# Mutating a minibinder against a Polyporaceae LRAT domain-containing protein

The target was an LRAT domain-containing protein from Polyporaceae, or possibly one domain of it.

Target sequence: MPVLPVYVAQYYVGHNSRGVLPYGWHIIVHVGFDERGEPVGHAYYVTGSTAKGWMFQVRRSTAYRSGSRYRGCSRVGTMDKGDLEELERQLSRAEIVNRESSWNYQSWACGALRRLHAQGFEIDDLVWRRMGAVMRGAEDVYNMEY

Starting binder: MLEEVLREAKDDIVSYEADIRDDRGWIRVKLKSRAAADAFRDLVIRIGYREAEKYPDSVLRIGLDQRDGGKTVVVLYSRDDEDFDF

Computed backbone of the complex, before any changes:
């Protein structure tokens, strides 16, 4: 079975008077490339807000590095393609904390990575504790390309 | 896939609301227990994974309504890429 890279990709979601809002973080399983050579993956994340409530979302076969909102990604592990359904099941069970103003899609991604690791997936050890630095690094790489 | 999920889980469903069209829609389902809601979400993932083999652009969104101790599940599904995200 093929081994697939697992990334976290981040996206600009807006700004306010205090500056740029925290980027949206998606867990990505890289599954291949489209006919133009663009990377394609399955994306897993939460959508919504504290005010509206958060929902788990699956978007498969997406060009996760394209579009004006993309702000970089970083590899956080690997997985066996044969485990995709189990990975999706585990992500659907990752904790969602509604009604906490400090909890957001970044909090979800970190908890989801920790859950996957606890379930035996080959997620880089303790990466969920370093995601701030990891994703700042991913943004730095993105910015150098422009 | 939403009609199939409702059919497969019928013995665990207390009540539901739905707006199901040919290849898209949403359901809001109250299950009889937290364990039934967990099993329902697993079912949604399994059927959605199978559907994605036919419809790779499909989008699935699952929410848990915590008002009744996690017994209510909301599912949105579309076979085509629809803008459900931010």
């Amino acid at each position: 079975m093929p081994v697939l890279p697992v990334y976290v990709a981040q996206y600009y979601v807006g700004h306010n008077s205090r500056g740029v809002l925290p980027y949206g973080w998606h867990i990505i399983v890289h599954v291949g490339f489209d006919e133009r050579g663009e990377p394609v993956g399955h994306a897993y994340y939460v959508t919504g807000s504290t005010a509206k409530g958060w929902m788990f979302q699956v978007r498969r076969s997406t060009a996760y590095r394209s579009g004006s909102r993309y702000r970089g990604c970083s590899r956080v592990g690997t997985m066996d393609k044969g485990d995709l359904e189990e990975l999706e099941r585990q992500l659907s069970r990752a904790e969602i904390v509604n009604r906490e103003s400090s909890w957001n899609y970044q909090s979800w991604a970190c908890g989801a990575l920790r859950r996957l690791h606890a379930q035996g997936f080959e997620i880089d050890d303790l990466v969920w504790r370093r995601m701030g630095a990891v994703m700042r690094g991913a943004e730095d790489v993105y910015n150098m390309e422009y | 896939m939403l009609e199939e999920v409702l059919r497969e889980a019928k013995d665990d469903i207390v009540s539901y609301e739905a707006d199901i069209r040919d290849d898209r829609g949403w359901i809001r389902v109250k299950l009889k227990s937290r364990a039934a809601a967990d099993a329902f979400r697993d079912l949604v993932i399994r059927i959605g994974y199978r559907e994605a083999e036919k419809y790779p652009d499909s989008v699935l969104r699952i929410g848990l309504d915590q008002r009744d101790g996690g017994k209510t599940v909301v599912v949105l599904y579309s076979r085509d890429d629809e803008d459900f995200d931010f």

Every structure and binding outcome described here was computed, not measured.

## The second helix and the C-terminal loop

The first trial introduced R41M, and as a result the predicted affinity decreased. Binder R41, in the second helix, had only grazed target S92 and R93, yet with methionine the binder could not be placed reliably. Such marginal contacts did not explain the loss. The starting binder remained the reference, the best design so far and the basis for the next trial.

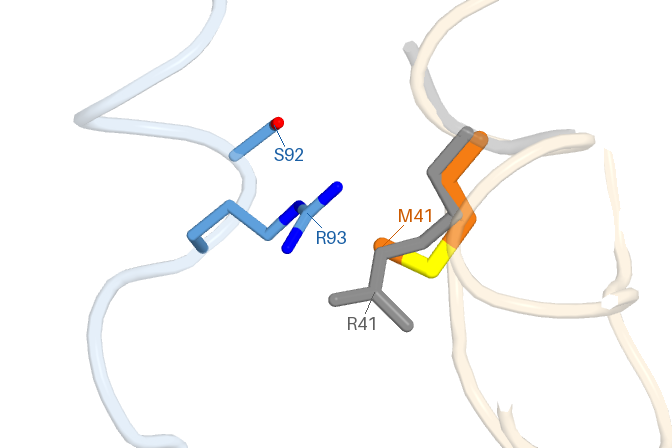
R41M beside target S92 and R93, with the old side chain in gray, the new one in orange and target residues in blue. Each close-up shows one of several predicted models, with close polar atoms joined by dashes; the text counts only contacts that most of the models share.

D42E in the binder weakened predicted binding. D42 had rested against target R89 and formed a salt bridge with R93, whereas the mutant had no dependable pose. Glutamate keeps the charge but adds a methylene group, so the site may have required the shorter reach of aspartate.

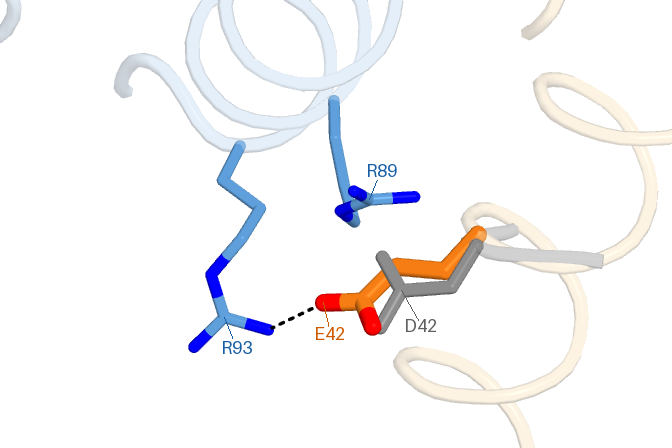
D42E with target R89 and R93.

Against the target, the I45Q + F86Y form was predicted to perform far worse than the reference. Binder I45 had lain against E88, R89 and S92 of a target helix, and the terminal F86 against target H26. No trustworthy complex emerged for the mutant. A polar amide may have been a poor replacement for a hydrocarbon between helices, but the trial did not separate the two mutations.

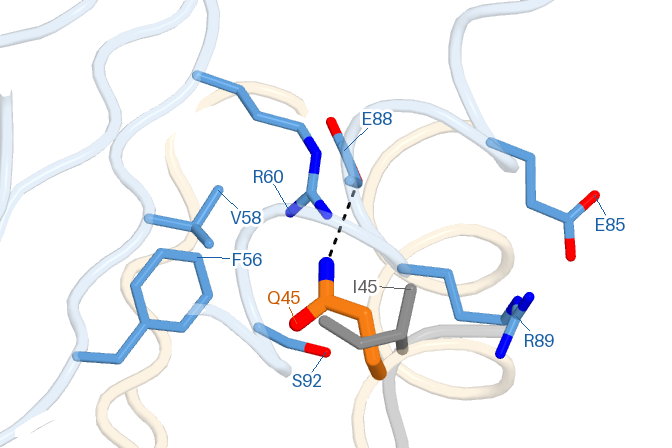
I45Q among target residues including E88, R89 and S92.

## The binder's sheet and the loop beyond it

With D81Q, the modelled complex stayed about as strong as before. Binder D81 had leaned on target R59 and formed a salt bridge with it, while the neutral glutamine only brushed that arginine. This ion pair apparently contributed little, as is common in loops exposed to water. The mutation was not kept.

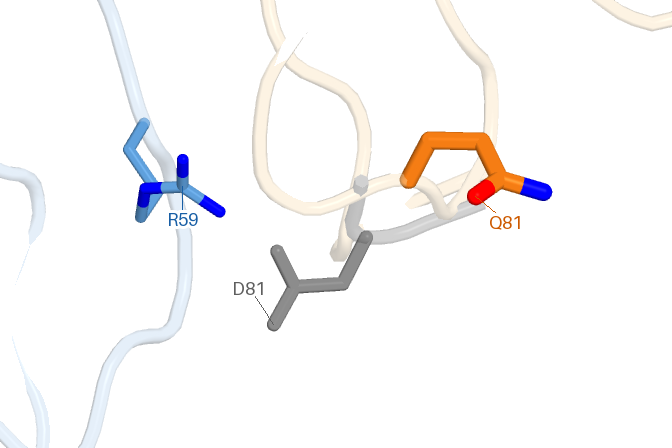
D81Q beside target R59.

After L76E, predicted affinity held, and the reference was unchanged. Leucine and glutamate, on the binder's fourth strand, both lay against target M55. The methylene groups of glutamate may have supplied what little nonpolar surface this contact needed.

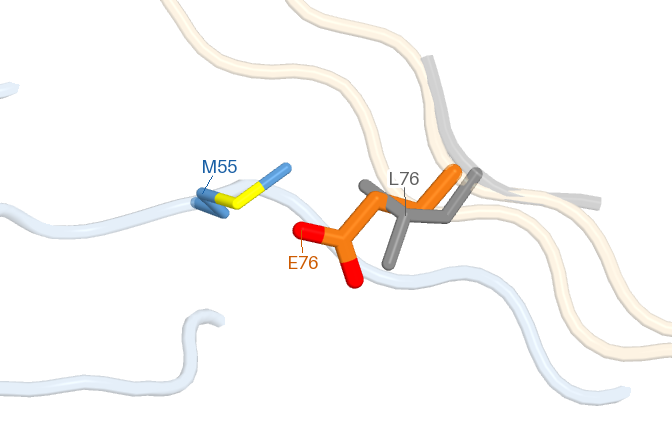
L76E beside target M55.

I62W, on the binder's third strand, weakened binding in the prediction. I62 had been hydrogen-bonded to target F56, backbone to backbone, and with tryptophan the binder's placement became uncertain. Although such a bond does not involve the side chain, a bulky indole could have crowded the paired strands.

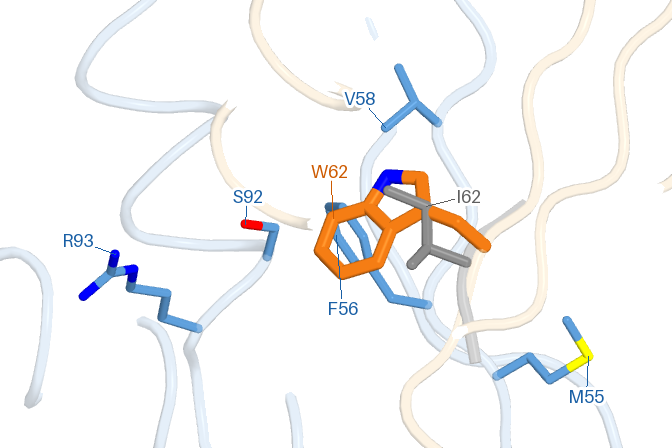
I62W laid onto the earlier design's pose, with target M55, F56, V58, S92 and R93.

The D85E form was computed to perform on a par with the reference and was not adopted. Binder D85 had formed a salt bridge with target R59, whereas glutamate made only glancing contact with target Y45, T47 and Q57. Here too, an ion pair between the loop and R59 appeared dispensable.

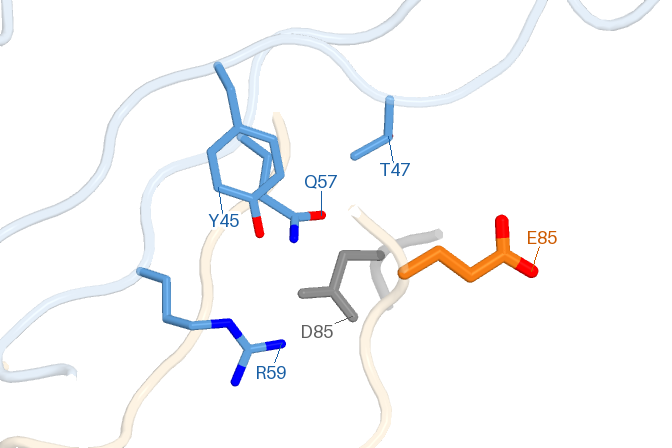
D85E with target Y45, T47, Q57 and R59.

## The second helix and the third strand

Owing to Y49K, the modelled complex weakened greatly. Binder Y49 had sat against target L84, and the lysine mutant lacked a well-defined pose. A flexible, charged side chain was probably a poor partner for that leucine, even with target glutamates nearby.

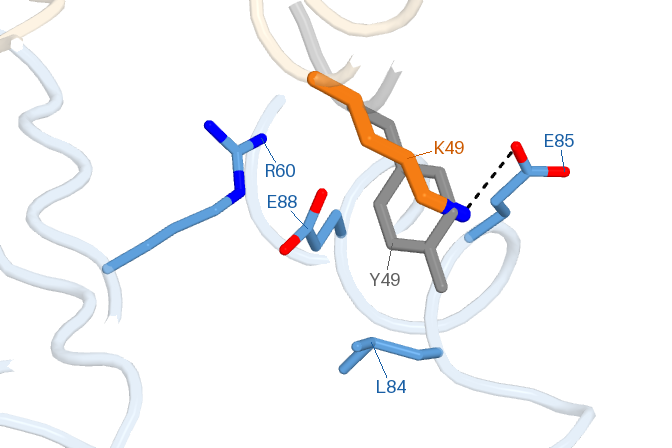
Y49K with target R60, L84, E85 and E88.

Following R61V, predicted affinity held. Binder R61 had stretched across target T47, M55 and Q57 and made a hydrogen bond to Q57. Valine retained contact with M55 and Q57 but lost T47 and the hydrogen bond, and binder L76 parted from target M55. Valine's preference for strands may have offset these losses, or they may have mattered little. Arginine stayed in the reference.

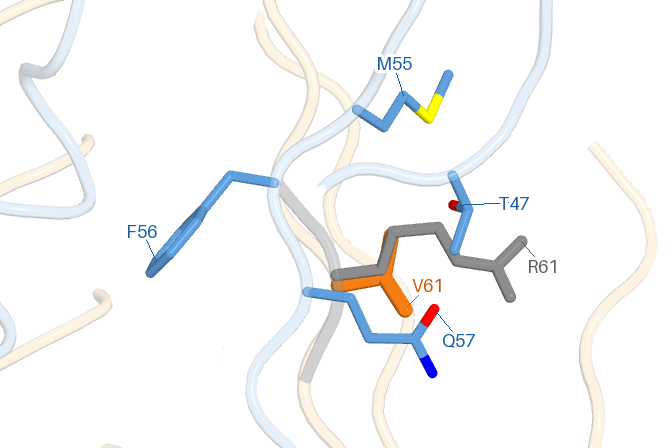
R61V with target T47, M55, F56 and Q57.

R46F + P56S in the binder weakened predicted binding. R46, in the helix, had rested on target E85, while P56, in a loop, had scarcely reached target R60 and S61. The mutant could not be positioned with confidence. Removing a positive charge near a glutamate and loosening a loop were both plausible causes, and neither was tested alone.

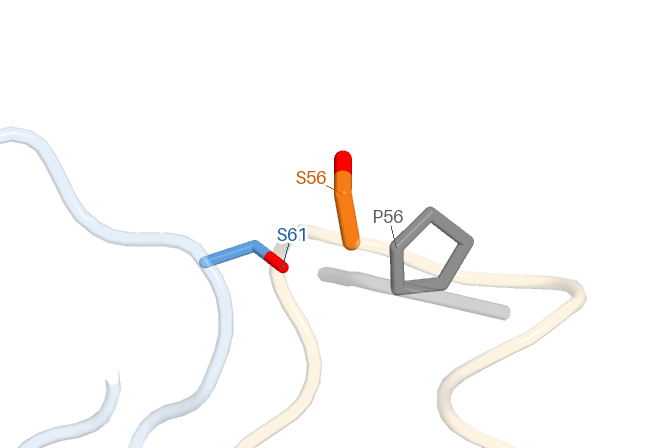
P56S beside target S61.

The Y49L form was predicted to perform better than the reference. Tyrosine had contacted target L84, while leucine met both L84 and E85. Elsewhere, binder S58 gained a main-chain hydrogen bond with target R60, and binder L76 lost contact with target M55. Taken with the lysine result, this suggested a preference for a compact, nonpolar side chain. Y49L became the reference.

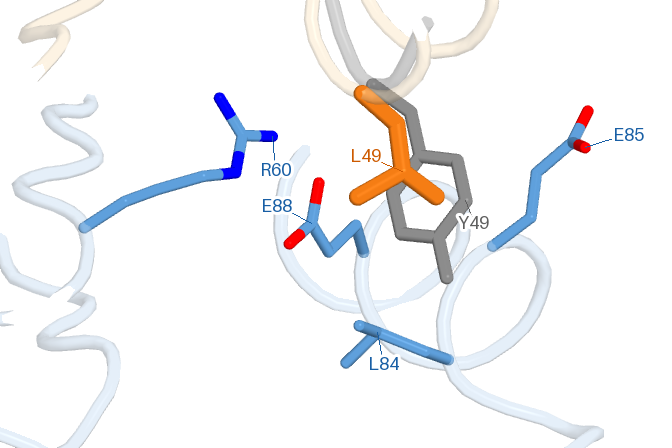
Y49L with target R60, L84, E85 and E88.

## The paired strands and their flanks

Owing to I62M + D85F, the modelled complex strengthened greatly. The binder shifted, and its third strand paired two residues farther along the target strand. The backbone partner of binder residue 62 changed from target F56 to V58, which methionine also lay against, and that of binder L60 changed from V58 to R60. Binder D85 had no persistent partner in the reference, but phenylalanine settled against target Y11 and H26.

In the same rearrangement, binder S58 lost its bond to target R60, binder V59 moved from target Q57 to T62, and binder D57 approached the like-charged target E35. Flexible methionine may have fitted where tryptophan had not, and phenylalanine may have anchored the loop on aromatic neighbors, but neither could be credited alone. Both were carried forward.

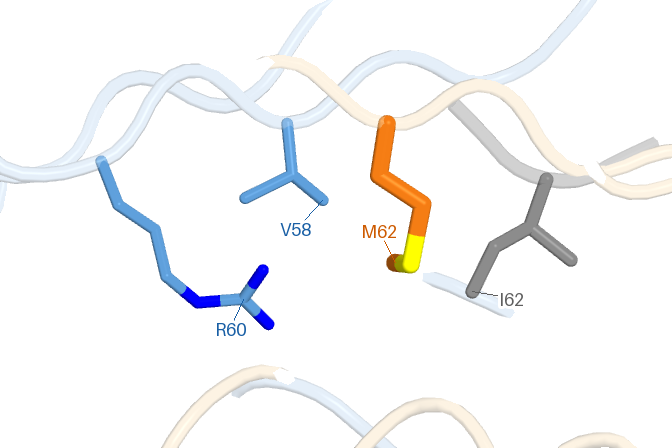
I62M with target V58 and R60, the old binder laid onto the new pose.

As a result of L49Y, which restored the original tyrosine, predicted affinity decreased sharply. Both side chains contacted target L84, E85 and E88, but the pose shifted. Binder R46 left target E85, binder I45 regained target R89 and S92, binder V59 returned from target T62 to Q57, and binder D57 drew away from target E35. The larger ring seemingly could not be accommodated in the reference's arrangement, and leucine was retained.

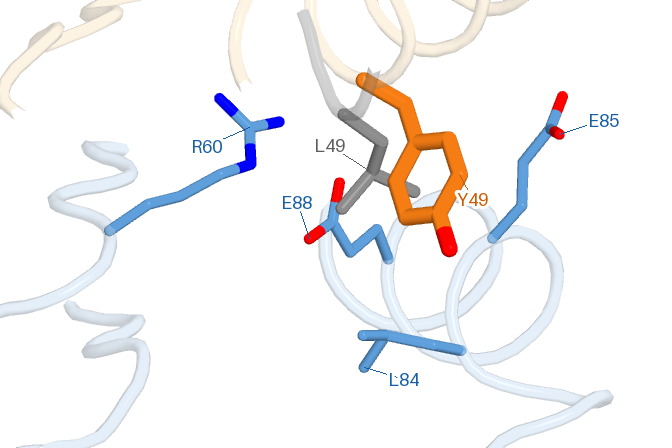
L49Y with target R60, L84, E85 and E88.

L64K, on the binder's third strand, greatly weakened predicted binding. L64 had both lain against target F56 and shared a backbone hydrogen bond with it, whereas lysine found no lasting partner. The pose shifted, with binder L60 pairing again with target V58 instead of R60 and binder V59 returning to target Q57. A nonpolar side chain at position 64 thus appeared to help hold the newer strand register. The reference stood.

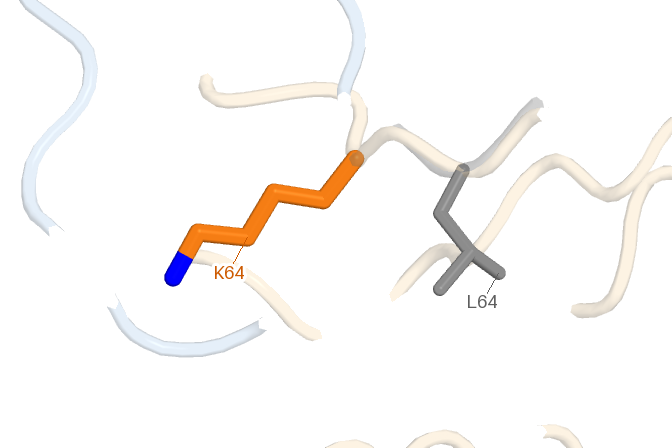
L64K with the old binder laid onto the new pose and no target residue near enough to draw.

## Along the face of the second helix

The G48S form performed on a par with the reference in the computation. Binder G48 had hardly touched target R60, and serine formed a hydrogen bond to it. However, binder V59 lost contact with target T62 and binder F84 lost a backbone hydrogen bond to target R59, while binder D57 moved clear of target E35. Gains and losses may have cancelled, and glycine was kept.

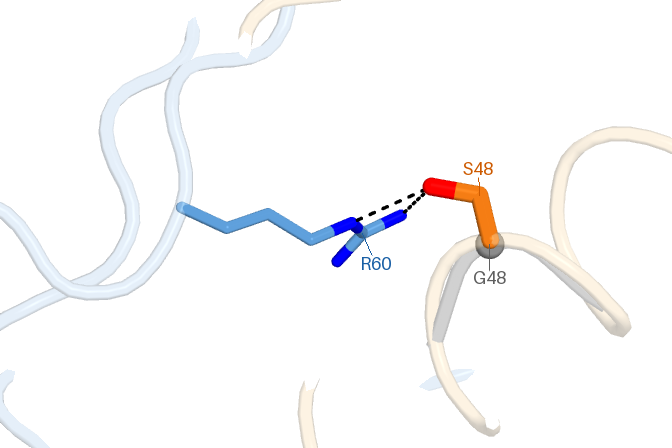
G48S beside target R60.

Owing to I45L, the modelled complex strengthened. Binder I45 had rested against target E88, whereas L45 made a hydrogen bond through its backbone to target R60. Binder V59 and M62 lost their packing against target T62 and V58, respectively, and binder F84 lost its bond to target R59. Moving the side-chain branch away from the backbone may have seated the helix better while keeping the position nonpolar. I45L joined the reference.

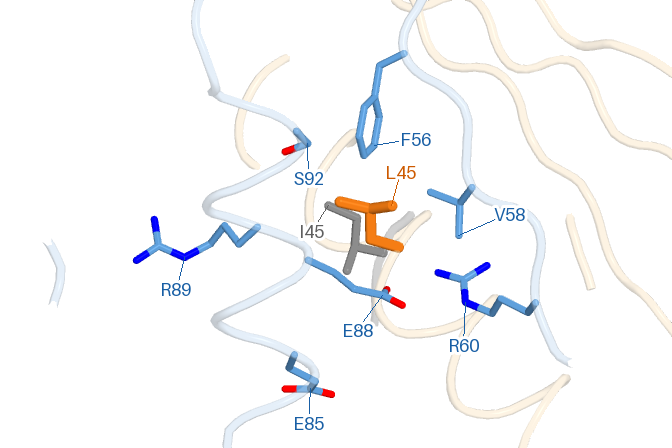
I45L among target residues including V58, R60 and E88.

As a result of R41I, predicted affinity decreased, and the mutation was dropped. Binder R41 had skimmed target S92 and R93, isoleucine skimmed only S92, and binder V59 regained target T62. The contacts again offered little explanation. Since methionine had also fared worse, arginine's charge or polarity may have mattered at this peripheral position.

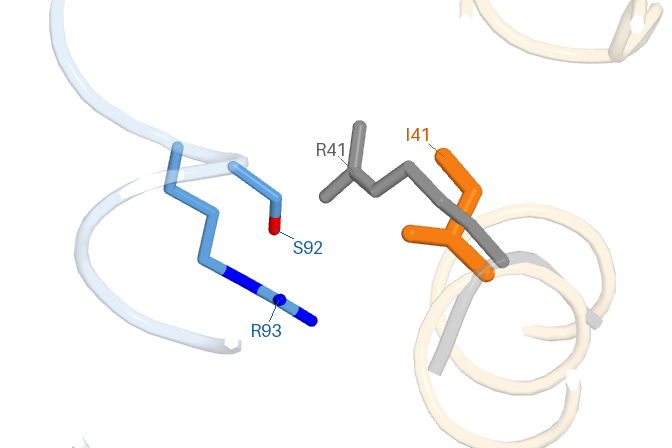
R41I with target S92 and R93.

## The interface as a whole

The best design carried I45L + Y49L + I62M + D85F. It was predicted to bind far better than the starting binder, and its interface was modelled with confidence.

Final binder: MLEEVLREAKDDIVSYEADIRDDRGWIRVKLKSRAAADAFRDLVLRIGLREAEKYPDSVLRMGLDQRDGGKTVVVLYSRDDEDFFF

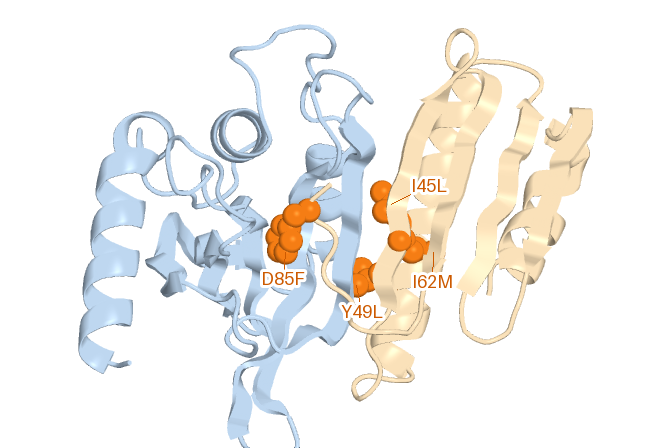
The whole final complex, with the target in pale blue, the binder in pale orange and side chains that differ from the start as orange spheres.

The predictions favored a binder that paired a strand with the target's, joining the backbones of binder residues 60, 62 and 64 to target R60, V58 and F56. Leucine at 64 was strongly preferred to lysine. Methionine at 62 was favored jointly with phenylalanine at 85, which lay against target Y11 and H26, whereas tryptophan at 62 was disfavored in the starting binder.

On the binder's helix, the predictions favored leucine at 45 and 49, near target R60 and the helix bearing L84, E85 and E88. They also favored keeping binder R41 and the short acid D42, which bridged to target R93. Binder R46 ended in a salt bridge with target E85, although its contribution was never isolated. The changes to avoid were a positive charge or a large ring at 49, a nonpolar residue at 41, a longer acid at 42 and, less certainly, a polar residue at 45. Binder positions 48, 61, 76 and 81 each tolerated the substitution tried. Overall, predicted binding appeared to depend more on strand pairing and well-sized nonpolar side chains than on salt bridges from the C-terminal loop.